# Fitting a minibinder to a YdhG-like domain

The binder covers a patch of strands and loops where aromatic side chains lie beside positively charged ones. This surface belongs to a YdhG-like domain-containing protein from Streptomycetaceae.

Target sequence: MDRVQEYIDAIPPGHRPLFDRVSGLILKEFPQVSVALSYGMPTYRVGKRRLYIGVWWHGVSIYGWGTDRDGGFSARHPTLISGKATIRLRSMDMAAVTDDELRALIRAALTA

Starting binder, 64 residues: QEPKYNFSPAQRLAKRLIREYGVDADDDFLYSFRKSKNIDKLSESEIKESVKDFAEDYKEVMDQ

The predicted pose of the binder on its target:
């Protein structure tokens, strides 16, 4: 229903620009994307592919990608990787990561 | 200082089972999962089934 918008409206101001940047790039690259809550976080789905975008205390985490489906993101930004398959973005990371890098990640993760 | 999640016994069981299935999701994701599935209201067998469904779904995405 409107649960995705309620989630977005509740995002703390310190993290909202980070979320809007990531979400905006997904919507631009895949205008047909389906957006719903899965496991309590905004989930962007194209066919069987999906990206989970969670807003946490540190900032924004991105799930649903793999090192062979991330457009080289983890190789370029190993310090932003948590565990095996989580990208953690903080406000201080906004300048160090370009929109082109995020677009490459998004395309690689959501293209079959 | 990073927040420390206070996992209930049911949530700790769910976390253990998720890791036994080979899923390496972080604590932020797992905390969000447990809230979304109302883990605290489930029996042990219901928790095992919910975790199995989650693990299969998550692995399908990550292993594609």
């Amino acid at each position: 229903m409107d649960r995705v918008q309620e989630y977005i409206d509740a995002i703390p101001p310190g993290h909202r620009p980070l979320f809007d940047r990531v979400s905006g790039l997904i919507l631009k690259e895949f205008p047909q994307v389906s957006v719903a809550l899965s496991y309590g976080m905004p989930t962007y789905r194209v066919g069987k592919r999906r990206l989970y975008i969670g807003v946490w205390w540190h900032g924004v985490s991105i799930y649903g990608w793999g090192t062979d489906r991330d457009g080289g993101f983890s190789a370029r930004h190993p310090t932003l990787i948590s565990g095996k398959a989580t990208i953690r973005l903080r406000s201080m990371d906004m300048a160090a990561v370009t929109d082109d890098e995020l677009r490459a990640l998004i395309r690689a993760a959501l293209t079959a | 200082q990073e927040p420390k999640y206070n996992f209930s016994p049911a949530q700790r069981l769910a976390k253990r089972l998720i890791r036994e299935y080979g899923v390496d999701a972080d604590d932020d994701f797992l905390y969000s999962f447990r809230k979304s599935k109302n883990i605290d209201k489930l029996s042990e067998s219901e928790i095992k089934e919910s975790v199995k469904d989650f693990a299969e779904d998550y692995k399908e995405v990550m292993d594609q």

All structures and binding outcomes here are computed rather than measured.

Target Y39 is surrounded by binder F29, F33, S36 and K37 from helix 2 and F54 from helix 3, while binder S32 and D57 hydrogen-bond to it. Each round changes the parent sequence, meaning the best design so far, and is compared with it.

## Helix 3 and the edge near target R50

In round 1, the binder receives D24E+V61T+D63E, and predicted binding is about the same. In the binder's loop, the longer E24 rests against target K84, which D24 only grazes. On helix 3, T61, similar in shape to valine, keeps the contact with target R50 and the backbone hydrogen bond to R69 but loses G64. Binder position 63 makes no lasting contact either way. Binder Y58 gains target Y52, and binder Q64 gains K48 and R49, without net benefit. The parent stays.

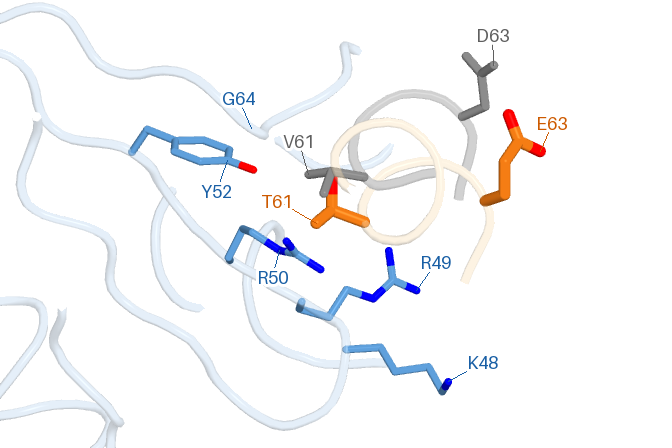
V61T+D63E near target R49, R50 and Y52, with old side chains gray, new ones orange and target residues blue. Here and below, any dashes link polar atoms that lie close in one sampled model; a bond that most other predictions lack is treated as absent in the text.

In round 2, S32N+V61F is expected to weaken binding greatly. Binder S32 hydrogen-bonds to the backbone of target Y39 and touches W56, while binder V61 lies against target R50 and G64. The variant cannot be placed reliably, so its contacts are unknown. Both replacements are larger and may crowd these sites.

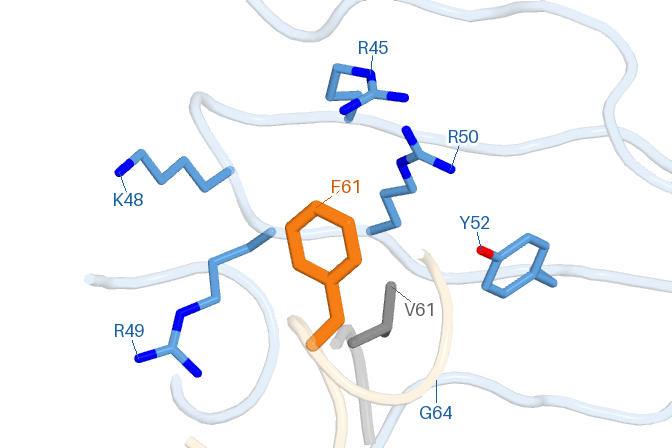
V61F near target R50, Y52 and G64.

The predicted affinity of round 3's S36Y+V61E variant sinks below the parent's. No dependable binding arrangement emerges. Tyrosine may be too bulky where serine meets target Y39, and glutamate, although opposite in charge to target R50, gives up valine's compact nonpolar surface.

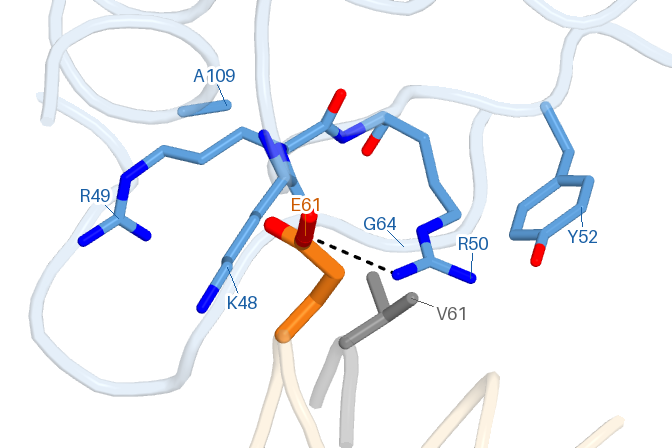
V61E near target R49, R50 and Y52.

## The binder's periphery

For round 4, calculations indicate that Y5R+A10S+Y31E strongly favors complex formation. These binder positions lie in the opening loop, helix 1 and helix 2, respectively, and none holds a contact with the target before or after. The contacts therefore do not explain the gain. More polar side chains might influence the binder's fold or charge distribution, but no single change can be credited. All three enter the parent sequence.

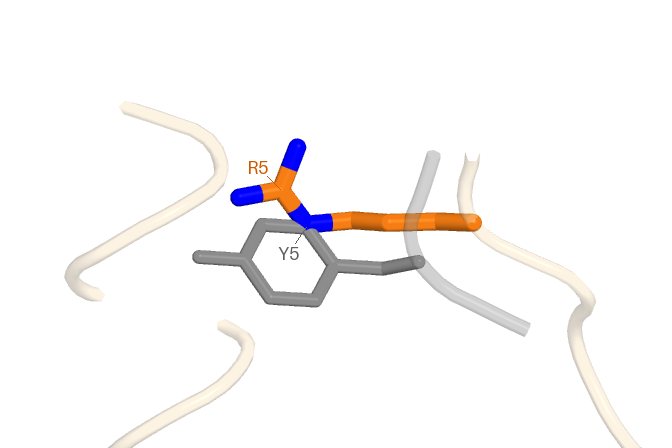
Y5R, with no target residue near enough to show.

## The aromatic patch around target Y39

Judged against the new parent, F29L+F33N+D57R in round 5 confers greatly diminished predicted binding. Binder F29 reaches target Y39, M41, Y52 and Y63, whereas leucine falls short of Y52. Binder N33 still touches Y39, but without an aromatic ring. Binder D57 hydrogen-bonds to Y39 and forms a salt bridge with target R50; arginine loses both and sets two positive charges close together. Binder D24, K37 and V61 also lose contacts. Repulsion and thinner packing plausibly both contribute.

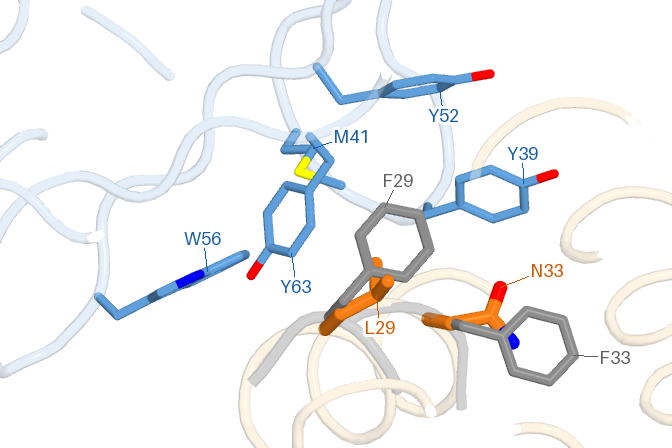
F29L+F33N among target Y39, M41, Y52 and Y63.

Round 6 introduces F29Y+S36L+M62D, and the predicted outcome is a steep decline. The variant has no trustworthy placement, leaving only the old contacts as a guide. The changes add a hydroxyl within the target's aromatic patch, bulk beside target Y39, and a charge where the helix 3 methionine lies against target G64. Any of these could disturb the fit.

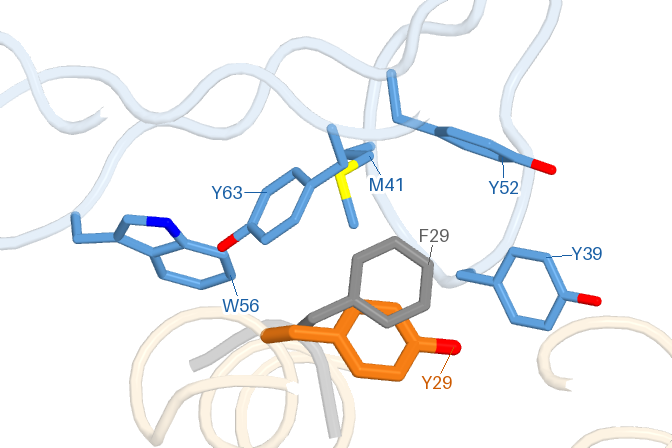
F29Y among target Y39, M41, Y52 and Y63.

The expectation in round 7 is that D24Y+F33L weakens binding sharply. In the parent, binder D24 now rests against target K84, and binder F33 against Y39. The new contacts are uncertain, but removing an acid beside a lysine and a ring beside a tyrosine could cost both charge attraction and aromatic packing.

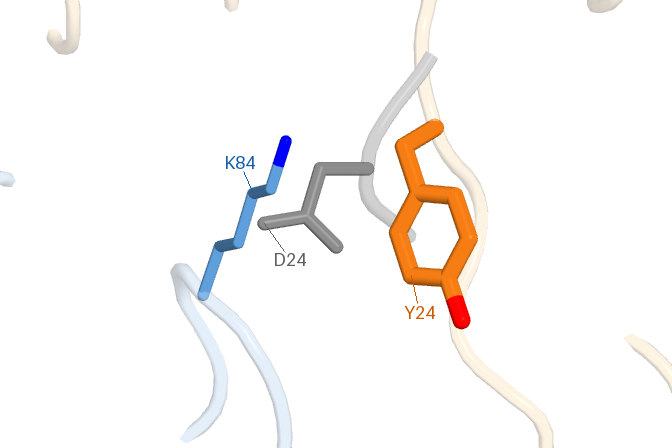
D24Y beside target K84.

In round 8, the modelled affinity of D26L+F33Y+D57Y falls far below the parent's. No reliable complex results. Leucine cannot reproduce the side-chain hydrogen bonding available to binder loop residue D26, which bonds to target Y63. On the helices, binder Y57 lacks the charge to pair with target R50, and binder Y33 brings an extra hydroxyl to accommodate. Lost polar pairings are one plausible cause.

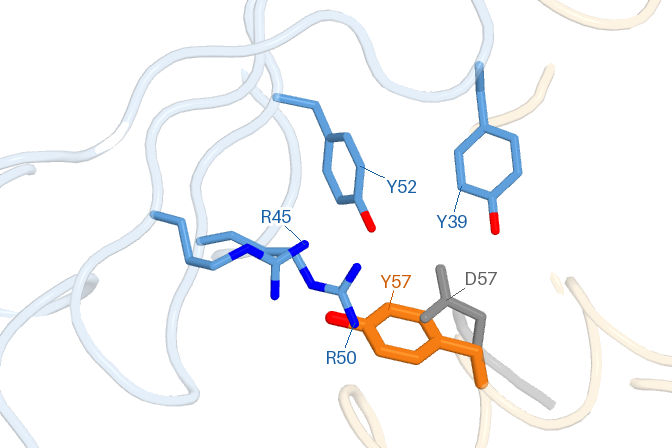
D57Y near target Y39 and R50, with the variant laid onto the earlier design's pose.

Calculations for round 9 indicate that F29V+S36Q strongly disfavors complex formation. How the variant would sit is unresolved. Valine is probably too short to span target Y39, M41, Y52 and Y63 as phenylalanine does, and its branching suits a helix less well. Glutamine again enlarges the binder's small serine beside Y39.

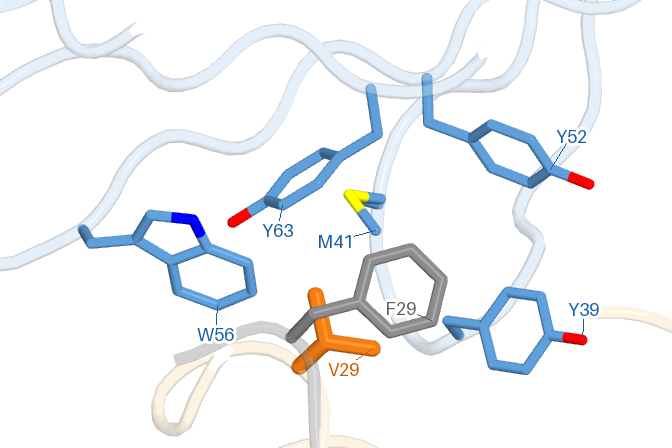
F29V among target Y39, M41, Y52 and Y63.

Relative to the parent, D24Q+F54W+D57Q in round 10 confers much poorer predicted binding. No convincing arrangement is found. The glutamines remain polar but remove negative charges beside target K84 and R50, while tryptophan needs more room than phenylalanine against target Y39. Charge, shape or both may be responsible.

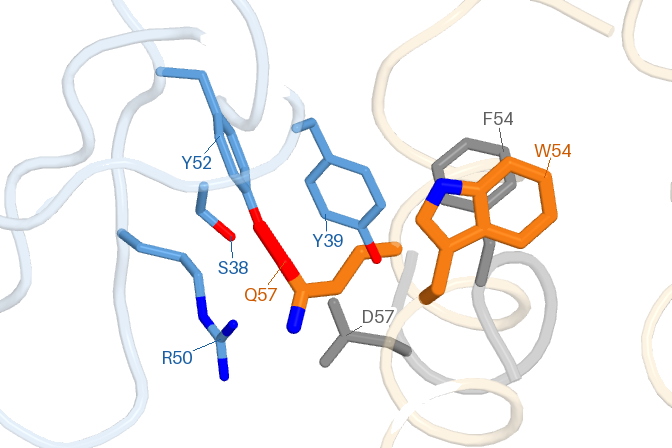
F54W+D57Q near target S38, Y39, R50 and Y52.

## Helix 3 and the flanking loops

In round 11, the binder receives S50T+D63E, and the predicted outcome is an improvement. Neither helix 3 position engages the target consistently, before or after, so the contacts offer no explanation. D63E also appears in the neutral first round, but with different companions and a different parent, so S50T cannot take sole credit. Both changes are carried forward.

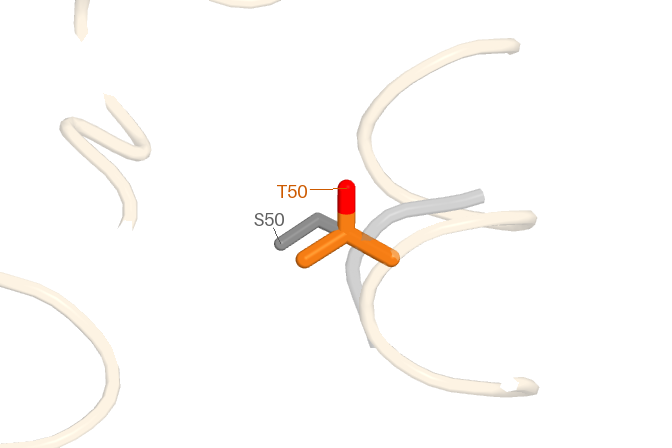
S50T, with no target residue close enough to draw.

Round 12's E2R+D28P+F29M is expected to weaken binding severely. Binder E2, in the opening loop, touches target W57, and binder D28, in helix 2, touches W56. The variant's own contacts cannot be assigned. Proline may distort the helix, flexible methionine lacks the flat ring that binder F29 presents to the aromatic patch, and arginine reverses a charge near an already positive surface.

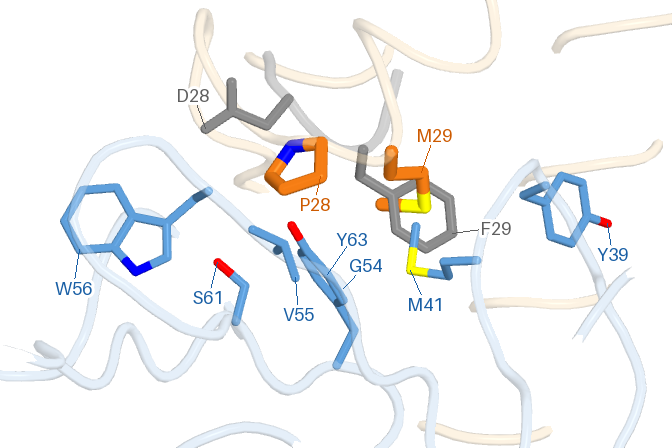
D28P+F29M near target Y39, M41, W56 and Y63.

In round 13, the computed affinity of A25P+Q64N drops below the parent's. Binder loop position 25 has no persistent contact in either form. At the binder's tail, N64 makes a backbone hydrogen bond to target R49, where Q64 only brushes R49 and R69. Binder D26 gains a hydrogen bond to target T86 and binder V61 reaches Y52, but binder D24 leaves K84. Proline may reshape the loop; in any case, new hydrogen bonds do not guarantee a better design.

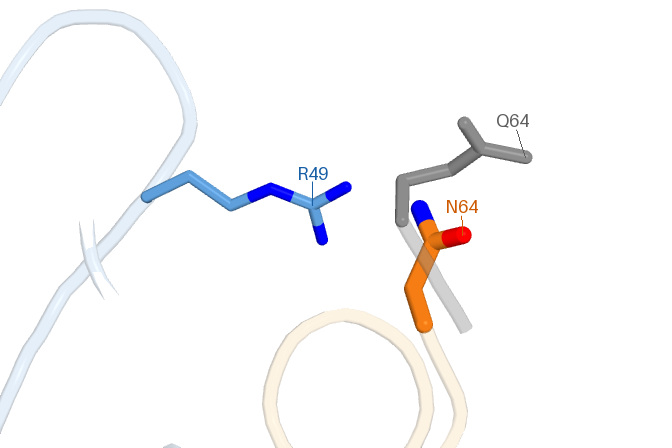
Q64N beside target R49.

## The helices facing target Y39 and Y63

The round 14 calculations indicate that D26M+F29V+F54Y strongly disfavors the complex. Its geometry is left uncertain. Binder D26 and F29 both meet target Y63, so replacing them probably removes a hydrogen bond and a ring contact from the same tyrosine. F54Y meanwhile adds a hydroxyl near target Y39.

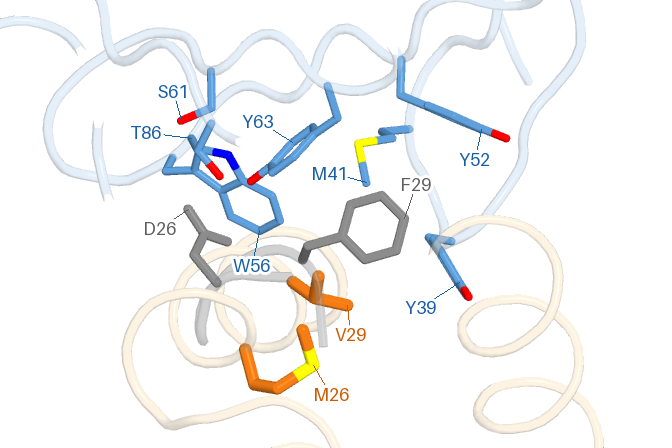
D26M+F29V near target Y39, Y52, Y63 and T86.

Judged against the parent, Q1W+S36W+K37I in round 15 confers far weaker predicted binding. Binder W36 keeps target Y39 and also reaches R3, L37 and G40. However, binder I37 loses the lysine's contact with Y39, and binder W1, at the tip of the opening loop, loses a glancing contact with target W57. The tryptophan's wider reach at position 36 may come at the expense of the fit around Y39.

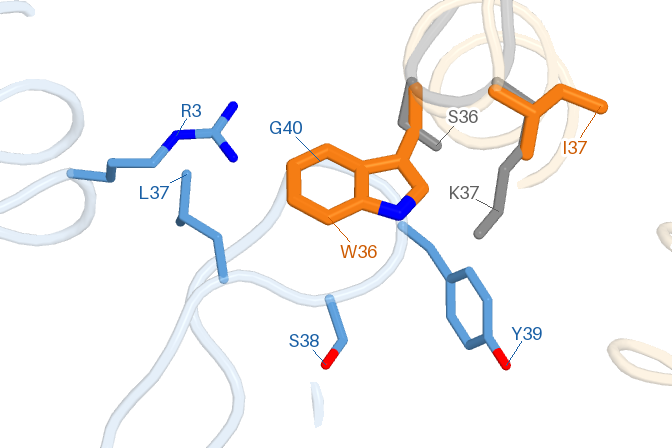
S36W+K37I near target R3, L37, Y39 and G40.

Round 16 introduces D26L+S36A+D57E, and the predicted outcome is a large decline. The variant finds no dependable position. Leucine removes the polar partner of target Y63, and alanine removes a hydroxyl beside Y39. Glutamate keeps its charge, but its extra length may misalign the bonds to target Y39 and R50. These effects cannot be separated.

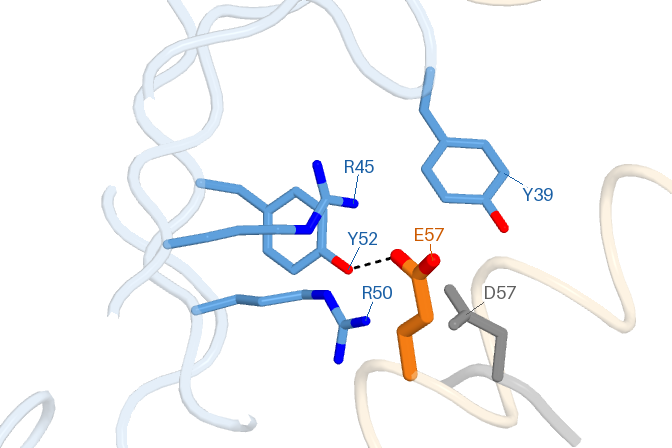
D57E near target Y39, R45, R50 and Y52.

## The whole interface

The best design is that of round 11, which carries Y5R+A10S+Y31E+S50T+D63E and is predicted to bind far better than the start, with a confidently modelled interface.

Final sequence: QEPKRNFSPSQRLAKRLIREYGVDADDDFLESFRKSKNIDKLSESEIKETVKDFAEDYKEVMEQ

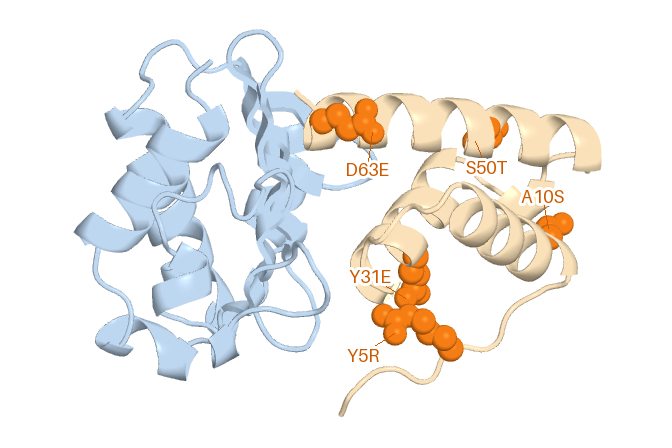
The final complex, with the target pale blue, the binder pale orange and side chains that differ from the start as orange spheres.

The predictions favor a binder that encloses target Y39. Phenylalanine at binder position 29 links it to target M41, Y52 and Y63, supported by binder rings F33 and F54, small serines at 32 and 36, and the long K37. Aspartates supply the polar partners: binder D57 for target Y39 and R50, D26 for target Y63, and D24 beside target K84. At the edges, binder E2 and P3 meet target W57, D28 meets W56, M62 meets G64, and a compact residue at 61 meets R50.

The predictions argue against replacing those rings, enlarging the serines, or removing the acids' charges, although each such change is tested only in combination. They favor keeping this contact face intact and exploring polar or conservative changes outside it.